Our starting design is a minibinder of 84 residues, with two helices lying against an ANTAR domain-containing protein from Streptomyces.

The target: MTDLPDPDPPDLTALLLTDDLRTALRRRAAVGRAVGVIMARRNCSPGKAAGILRSAARHRAMAMHELCAELVEGFDEQPARREPGT

The starting binder: SREEIRRQIRRAERAIRNLQEDIEIDESDIRTFRNVLRNAPGLSEEQRRKIREHIAVLEEMITIDRSDIRSLRGAIRDLRRQLR

Predicted complex (target, then binder):
């Protein structure tokens, strides 16, 4: 039994903790938070909010997850008002 | 003008490259999620459902991206015809 001809599968806990999994989940979380922000600001459905974000990403030549991450980070970094005007 | 047409072609080509990169990242993330569903023993049913939803959203995004690439390739062909 110790020298099985069939090797054990990889450690699944380590697979769940891989940088790839954390990165994939981070991308999905960023998209979800950005969709929620747009839904709240525009009083729209999740589908419409996702469409707005997708259109914006395309206009900026960015991946949707990149746009969403920037949006979310900008939200977290706004202790001051955005509009003091000029 | 011919210079404006060339600029539009270059813009469309850049857009195609960006969409292809998005698809590659999305496909890699789908592979990661599918590996987790197949191989991770400690997931709850709710966690599995959320991962399947992530996969479904990514597959839809890829479908739309591929459609956009096809449209851009058609636009490039039409623009190239106008040059010659």
């Amino acid at each position: 039994m110790t020298d099985l001809p069939d090797p054990d599968p990889p450690d699944l806990t380590a697979l769940l903790l891989t940088d790839d999994l954390r990165t994939a989940l981070r991308r999905r979380a960023a998209v979800g938070r950005a969709v929620g922000v747009i839904m709240a600001r525009r009083n729209c459905s999740p589908g419409k909010a996702a469409g707005i974000l997708r259109s914006a990403a395309r206009h900026r030549a960015m991946a949707m997850h990149e746009l969403c991450a920037e949006l979310v980070e900008g939200f977290d970094e706004q202790p001051a008002r955005r509009e003091p005007g000029t | 003008s011919r210079e404006e047409i060339r600029r539009q072609i270059r813009r469309a080509e850049r857009a195609i490259r960006n969409l292809q990169e998005d698809i590659e990242i999305d496909e890699s993330d789908i592979r990661t999620f599918r590996n987790v569903l197949r191989n991770a023993p400690g997931l709850s049913e709710e966690q599995r459902r959320k991962i399947r939803e992530h996969i479904a959203v990514l597959e839809e995004m890829i479908t739309i991206d591929r459609s956009d690439i096809r449209s851009l390739r058609g636009a490039i062909r039409d623009l190239r015809r106008q040059l010659r």

The binder's first helix sets Thr32, Phe33 and Val36 against the target's Leu21, while its Asp29 forms a salt bridge with the target's Arg27. On the second helix, His54 and Leu58 rest against the target's Arg28, and Asp65 and Asp68 pair with the target's Arg54 and Arg58, respectively.

Every structure we will see, and every call on whether binding rises, falls or holds, comes from computation rather than measurement. Each trial mutates the best design so far, which we will call the reference.

## Trial 1: position 58

We begin with Leu58→Ile, where the binder's leucine leans on the target's Arg28. Once it is in the sequence, predicted affinity is higher, and this becomes the reference.

Isoleucine keeps that contact, but the pose shifts: the binder's Asp29 gains a salt bridge with Arg28, and its Asp22 leaves the target's Ala63. The branch nearer the backbone may encourage a seating with better charge pairing.

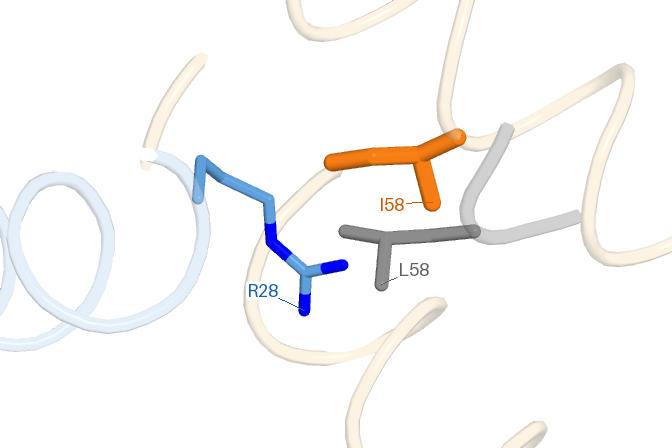
Leu58→Ile beside the target's Arg28, with the old side chain gray, the new one orange and target residues blue. Here and below, any dashes link polar atoms that lie close in one sampled model; the description keeps to bonds found in a majority of the models.

## Trial 2: positions 54 and 82

Next come His54→Phe and Gln82→Met. The histidine grazes the target's Leu25 and Arg28; the glutamine has no lasting contact. This binder is predicted to underperform the reference, which stays.

Phenylalanine settles against both target residues, and methionine remains off the interface. The contacts don't explain the loss, but closer packing evidently guarantees nothing.

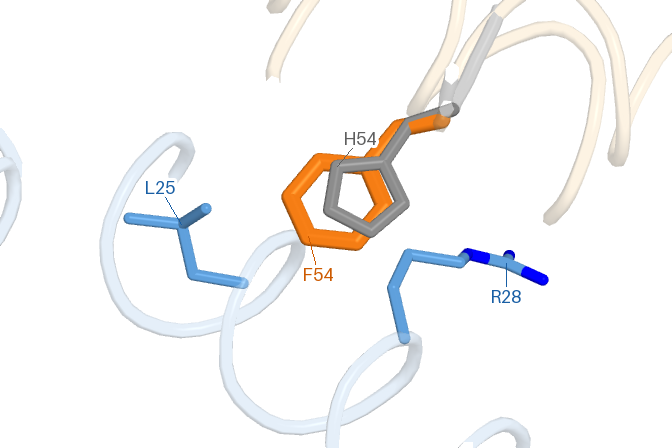
His54→Phe by the target's Leu25 and Arg28, with the old binder laid onto the new pose.

## Trial 3: positions 29 and 54

Now take Asp29→Leu with His54→Tyr. The aspartate touches the target's Ala24 and bridges Arg27 and Arg28, while the histidine brushes Leu25 and Arg28. The computed verdict is sharply reduced binding, so we keep the reference.

No reliable pose emerges. Leucine cannot balance the arginines' charge, a plausible cause, though the bulkier tyrosine may contribute.

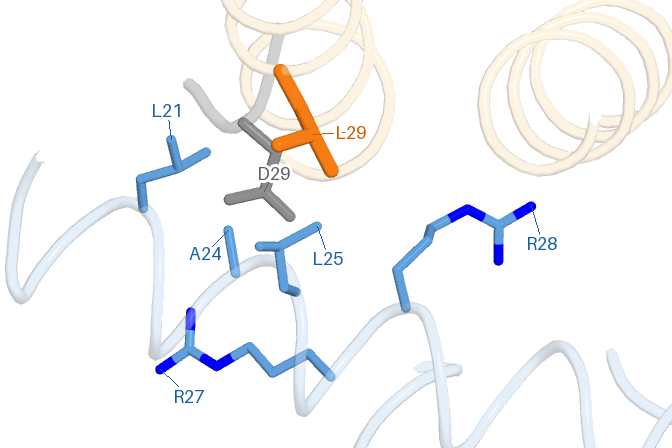
Asp29→Leu with the target's Ala24, Arg27 and Arg28.

## Trial 4: positions 32 and 68

Here we have Thr32→Tyr and Asp68→Arg. The threonine sits against the target's Asp20 and Leu21, and the aspartate now pairs with both Arg54 and Arg58. With these mutations, expected affinity is far lower, and both are dropped.

The binder's placement becomes uncertain. Tyrosine may crowd a site that fits threonine, and the new arginine would face charges of its own sign.

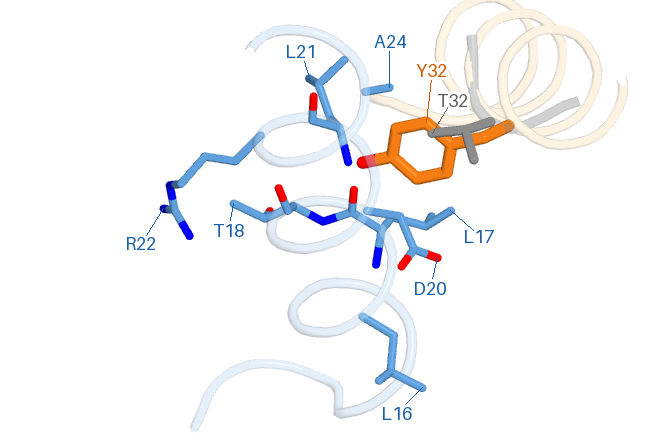
Thr32→Tyr near the target's Asp20 and Leu21, with the variant laid onto the earlier design's pose.

## Trial 5: positions 18, 32 and 61

Consider Asn18→Tyr, Thr32→Tyr and Met61→Trp. The asparagine skims the target's Ala57, Arg58, Ala61 and Met62; the threonine meets Asp20 and Leu21; the methionine lies against the target's Met64. This variant falls far behind the reference in predicted binding and is set aside.

We get no trustworthy complex. The added aromatic bulk may keep the surfaces apart. Tyrosine at 32 is shared with the previous trial, which makes it a suspect without isolating it.

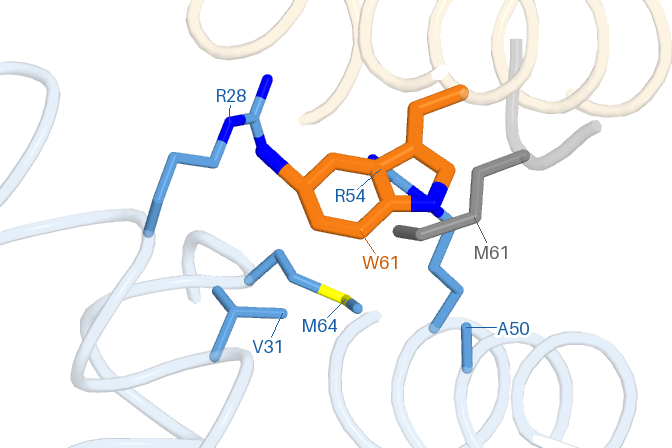
Met61→Trp near the target's Arg28, Arg54 and Met64.

## Trial 6: positions 15, 26 and 29

This trial combines Ala15→Trp, Asp26→Gln and Asp29→Gln. The alanine just reaches the target's Arg58. Both aspartates pair with the target's Arg28, and Asp29 also meets Arg27 and Ala24. The verdict is a large drop in modelled binding, and the reference stands.

The docking is unresolved. Glutamine can hydrogen-bond but has no charge, so lost salt bridges are a likely cost, with tryptophan's share unknown.

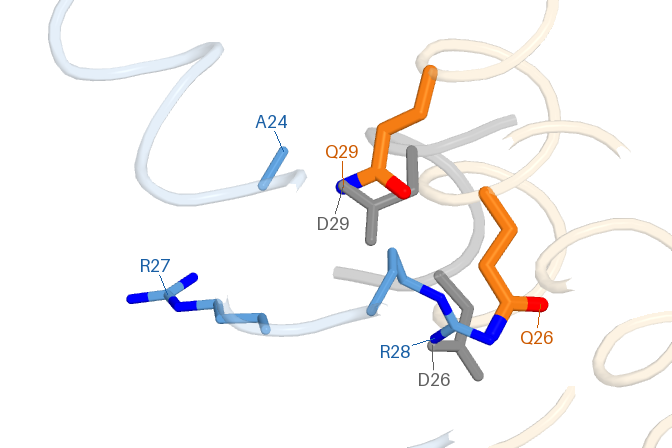
Asp29→Gln and Asp26→Gln with the target's Ala24, Arg27 and Arg28.

## Trial 7: positions 29 and 35

We turn to Asp29→Asn and Asn35→Tyr. The aspartate holds the target's Arg27 and Arg28, while the asparagine has no regular partner. Once both are in, predicted affinity is much lower, and neither is kept.

No pose is dependable. Asparagine has nearly the shape of aspartate, which points toward charge as what matters at 29, although the tyrosine clouds that reading.

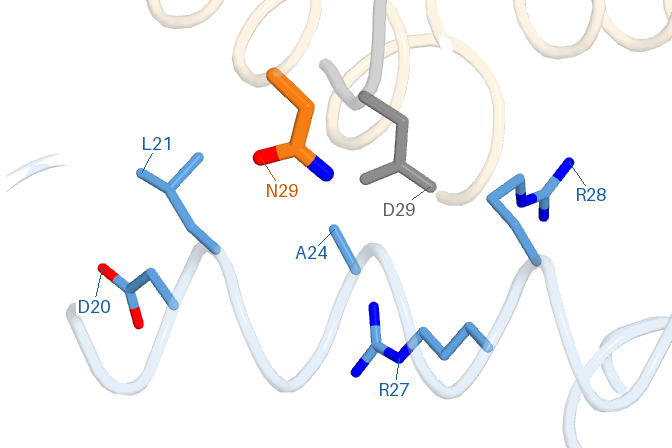
Asp29→Asn by the target's Ala24, Arg27 and Arg28.

## Trial 8: positions 22, 26 and 58

The mutations here are Asp22→Phe, Asp26→Asn and Ile58→Glu. Asp22 hydrogen-bonds to the backbone of the target's Met64, Asp26 pairs with the target's Arg28, and Ile58 rests on that same arginine. This binder is computed to underperform the reference badly, so it goes no further.

It finds no convincing position. A hydrogen bond, a salt bridge and a nonpolar contact are disturbed together, and we cannot apportion the loss.

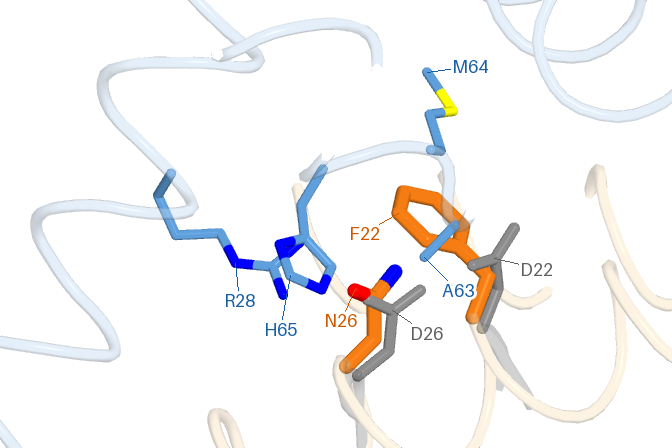
Asp22→Phe and Asp26→Asn near the target's Arg28 and Met64, with the variant laid onto the earlier design's pose.

## Trial 9: position 40

Ala40→Lys changes a residue in the binder's loop that has no consistent target contact. The predicted verdict is essentially unchanged binding, and the reference keeps its alanine.

Lysine only grazes the target's Thr18, while the binder's Asp22 regains Ala63. A flexible, charged side chain can probably stay mostly in water here, costing and adding little.

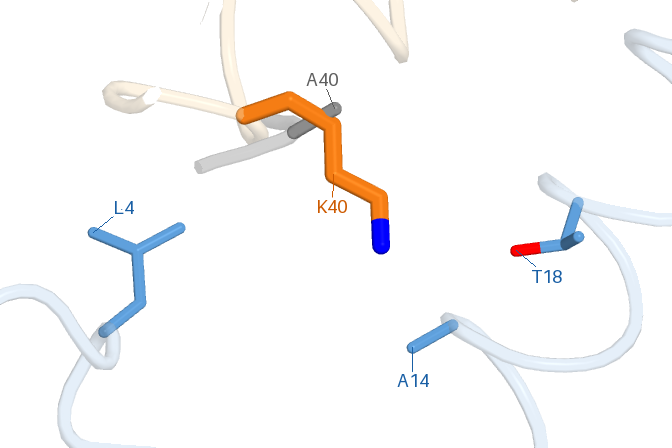
Ala40→Lys with the target's Leu4, Ala14 and Thr18.

## Trial 10: positions 26 and 29

Now we try Asp26→Glu and Asp29→Thr. Both aspartates bridge to the target's Arg28, with Asp29 also contacting Arg27 and Ala24. With this pair in place, expected affinity is far lower, and we leave it behind.

The pose is again uncertain. Glutamate preserves the charge at 26, but apparently cannot make up for a neutral 29, and its extra length may itself be a problem.

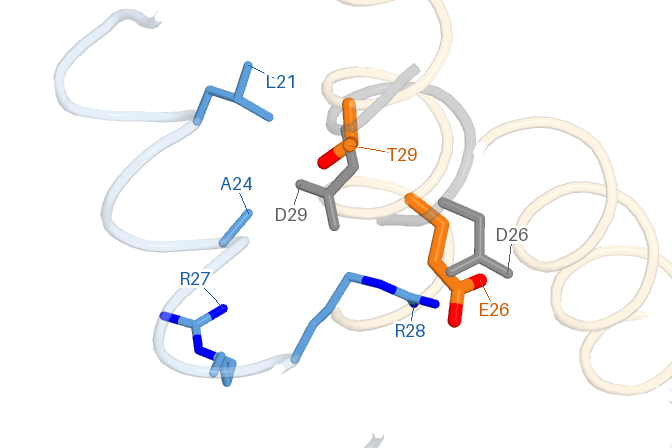
Asp29→Thr and Asp26→Glu beside the target's Arg27 and Arg28.

## Trial 11: positions 36 and 68

Val36→Leu and Asp68→Glu each add a carbon. The valine touches the target's Leu21, and the aspartate pairs with Arg54 and Arg58. This binder trails the reference in predicted binding and is not adopted.

Leucine still meets Leu21, but glutamate bridges only to Arg58. Losing the target's Arg54 could explain the decline, as could a poorer fit of the leucine.

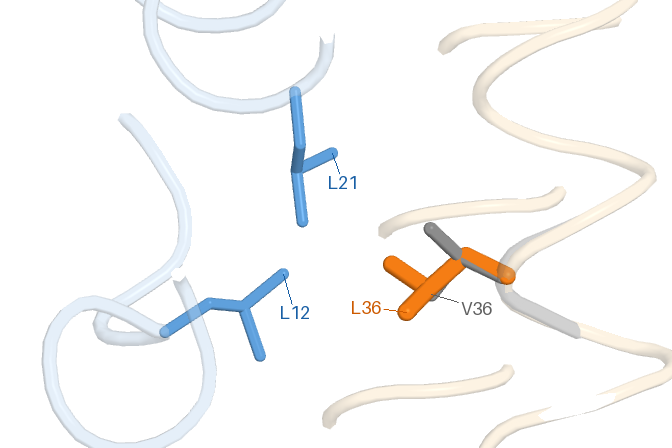
Val36→Leu by the target's Leu12 and Leu21, with the old binder laid onto the new pose.

## Trial 12: position 33

Phe33→Tyr adds a hydroxyl to a ring nestled among the target's Leu21, Ala24, Leu25 and Arg28. The computed verdict is greatly reduced binding, so phenylalanine stays.

No credible pose remains, and this time a single mutation is responsible. The site is probably too snug and nonpolar for a hydroxyl, which needs both room and a hydrogen-bonding partner.

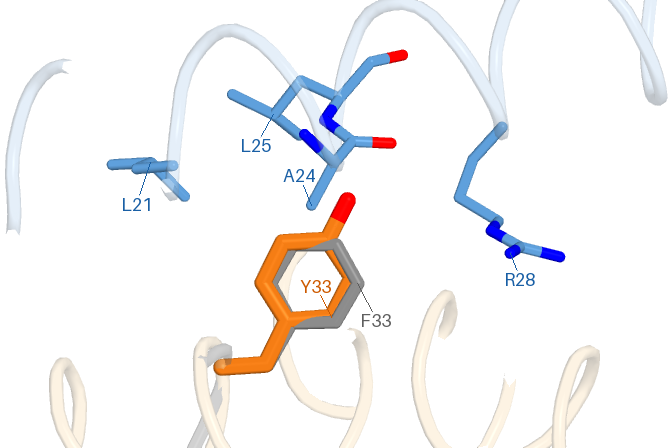
Phe33→Tyr among the target's Leu21, Ala24, Leu25 and Arg28, with the variant laid onto the earlier design's pose.

## Trial 13: positions 22 and 33

Here Asp22→Glu accompanies Phe33→Tyr. The aspartate bonds to the target's Met64 backbone, and the ring occupies the patch around Leu21 and Leu25. Once both are in the sequence, modelled affinity is far lower, and the reference is unchanged.

The complex is poorly defined. Tyrosine alone does as much, so we learn only that glutamate does not rescue it.

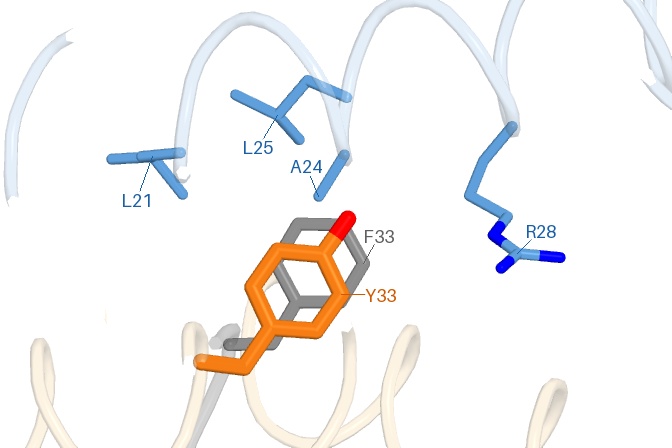
Phe33→Tyr with the target's Leu21, Ala24, Leu25 and Arg28.

## Trial 14: positions 19, 40 and 81

Take Leu19→Tyr, Ala40→Lys and Arg81→Ala together. The leucine lies against the target's Arg58; the other two have no steady partners. This binder is predicted to outperform the reference and replaces it, carrying all three forward.

Tyrosine spans the target's Arg54 and Arg58, Lys40 and Ala81 hold no contact, and the binder's Met61 loses the target's Met64. Aromatic rings sit well against arginine, and Lys40 alone changed little, so tyrosine is the likeliest contributor. Removing Arg81's positive charge may also help.

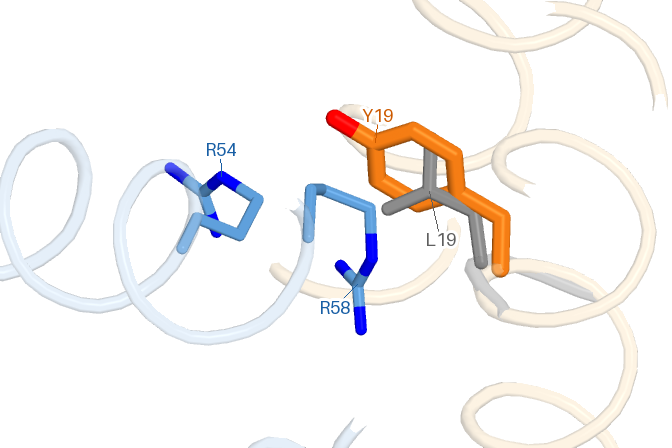
Leu19→Tyr beside the target's Arg54 and Arg58.

## Trial 15: position 25

Ile25→Lys replaces a side chain tucked against the target's Arg27 and His65. The verdict is a steep fall in predicted binding, and we retain isoleucine.

The variant cannot be placed with confidence. Lysine probably gives up compact nonpolar packing while bringing a positive charge close to Arg27.

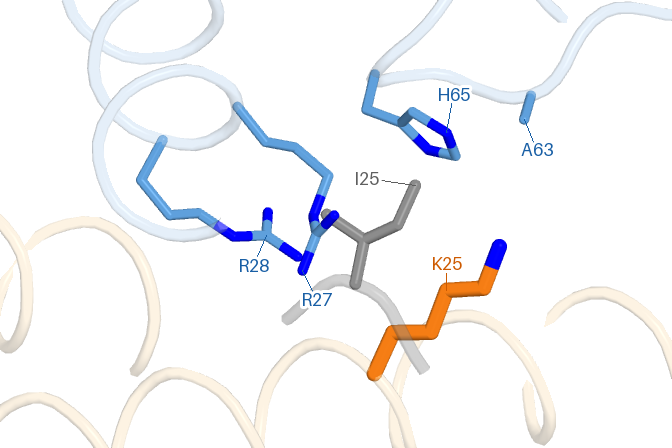
Ile25→Lys near the target's Arg27, Arg28, Ala63 and His65.

## Trial 16: position 58

Now Ile58→Glu comes on its own, at the residue resting on the target's Arg28. With it, expected affinity is far lower, so the reference holds.

There is no reliable pose to inspect. An acid beside an arginine sounds attractive, but Arg28 already has the binder's Asp26 and Asp29. Position 58 seems to supply nonpolar support, which leucine and isoleucine offer and glutamate does not.

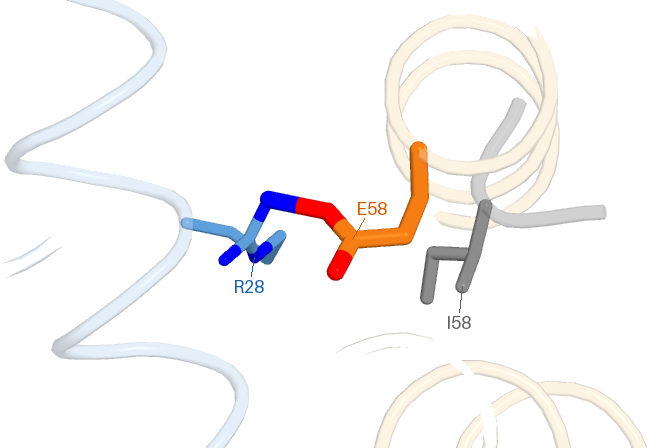
Ile58→Glu next to the target's Arg28.

## Trial 17: positions 22 and 35

We pair Asp22→Leu with Asn35→Leu. The aspartate hydrogen-bonds to the target's Met64 backbone, and the asparagine now brushes Leu17. This binder is modelled as far weaker than the reference and is discarded.

Its placement is unsettled. Leucine's side chain cannot make that hydrogen bond, a plausible cost, though position 35 may matter too.

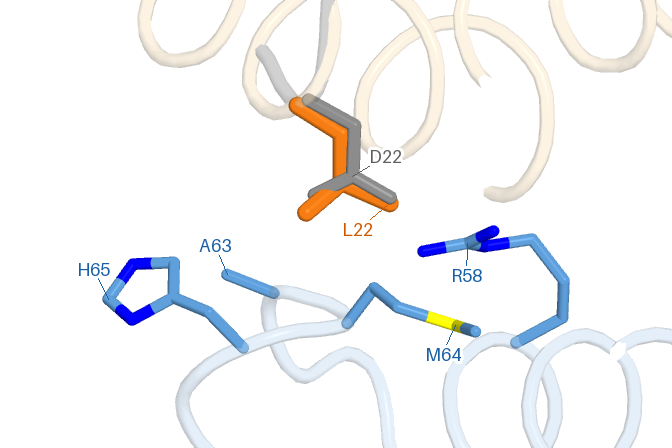
Asp22→Leu near the target's Ala63, Met64 and His65, with the variant laid onto the earlier design's pose.

## Trial 18: positions 40 and 49

Lys40→Phe and Arg49→Ala alter two residues without lasting target contacts. The computed verdict is improved binding, and both enter the reference.

Phenylalanine reaches from the loop onto the target's Ala14 and Leu17, while Ala49 stays clear. The binder's Asn18 also gains packing against the target's Ala61, and its Ile64 against the target's Arg54. The ring probably covers nonpolar surface that alanine and lysine left unused, though losing Arg49's charge could contribute.

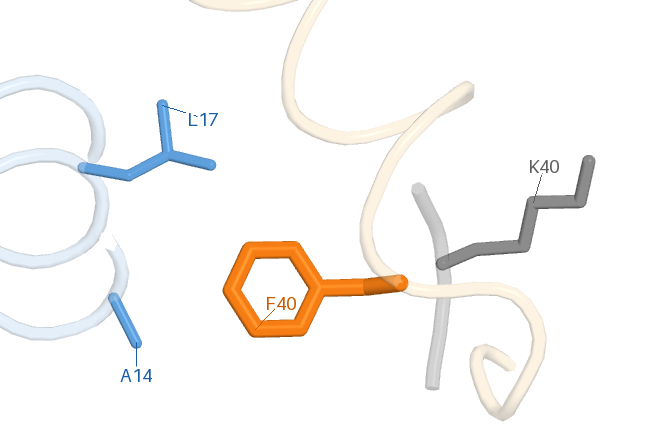
Lys40→Phe with the target's Ala14 and Leu17.

## What this target wants

The best design overall comes from trial 18: SREEIRRQIRRAERAIRNYQEDIEIDESDIRTFRNVLRNFPGLSEEQRAKIREHIAVIEEMITIDRSDIRSLRGAIRDLRAQLR

It differs from the start by Leu19→Tyr, Ala40→Phe, Arg49→Ala, Leu58→Ile and Arg81→Ala. Its predicted binding is far better, and its modelled interface is well defined.

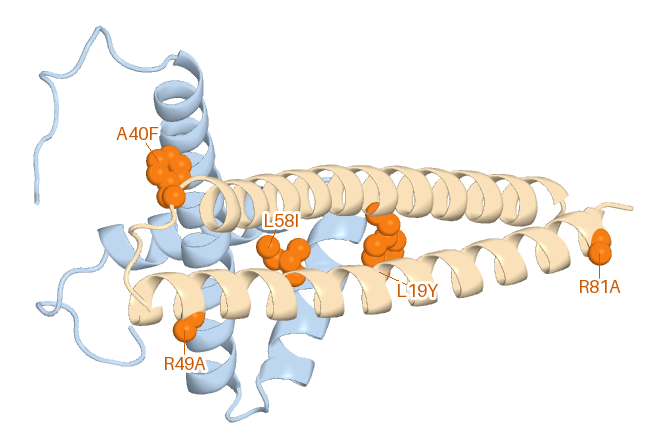
The whole final complex, with the target pale blue, the binder pale orange and side chains that differ from the start as orange spheres.

The predictions favor nonpolar cover for the target's stretch from Ala14 to Leu25: the binder's Phe33 at the center, small Thr32 and Val36 alongside, and Phe40 at the edge.

Around the target's Arg27 and Arg28, they favor aspartates at binder positions 26 and 29, supported by isoleucines at 25 and 58, with histidine retained at 54. Every variant lacking Asp29 fares far worse, though each carries other mutations.

Toward the target's Arg54 and Arg58, they favor the binder's Tyr19 and Ile64 for packing, and Asp65 and Asp22 for salt bridges. Asn18 and Asp22 also hydrogen-bond to the target's backbone at Met62 and Met64, respectively.

The clearest things to avoid, each tested alone, are a hydroxyl on the ring at 33, lysine at 25 and glutamate at 58. Combined mutations also caution against neutralizing the aspartates or adding bulky rings at 32 and 54. On these predictions, the target wants its arginines met by both well-placed acids and nonpolar packing, and its leucine patch closely covered.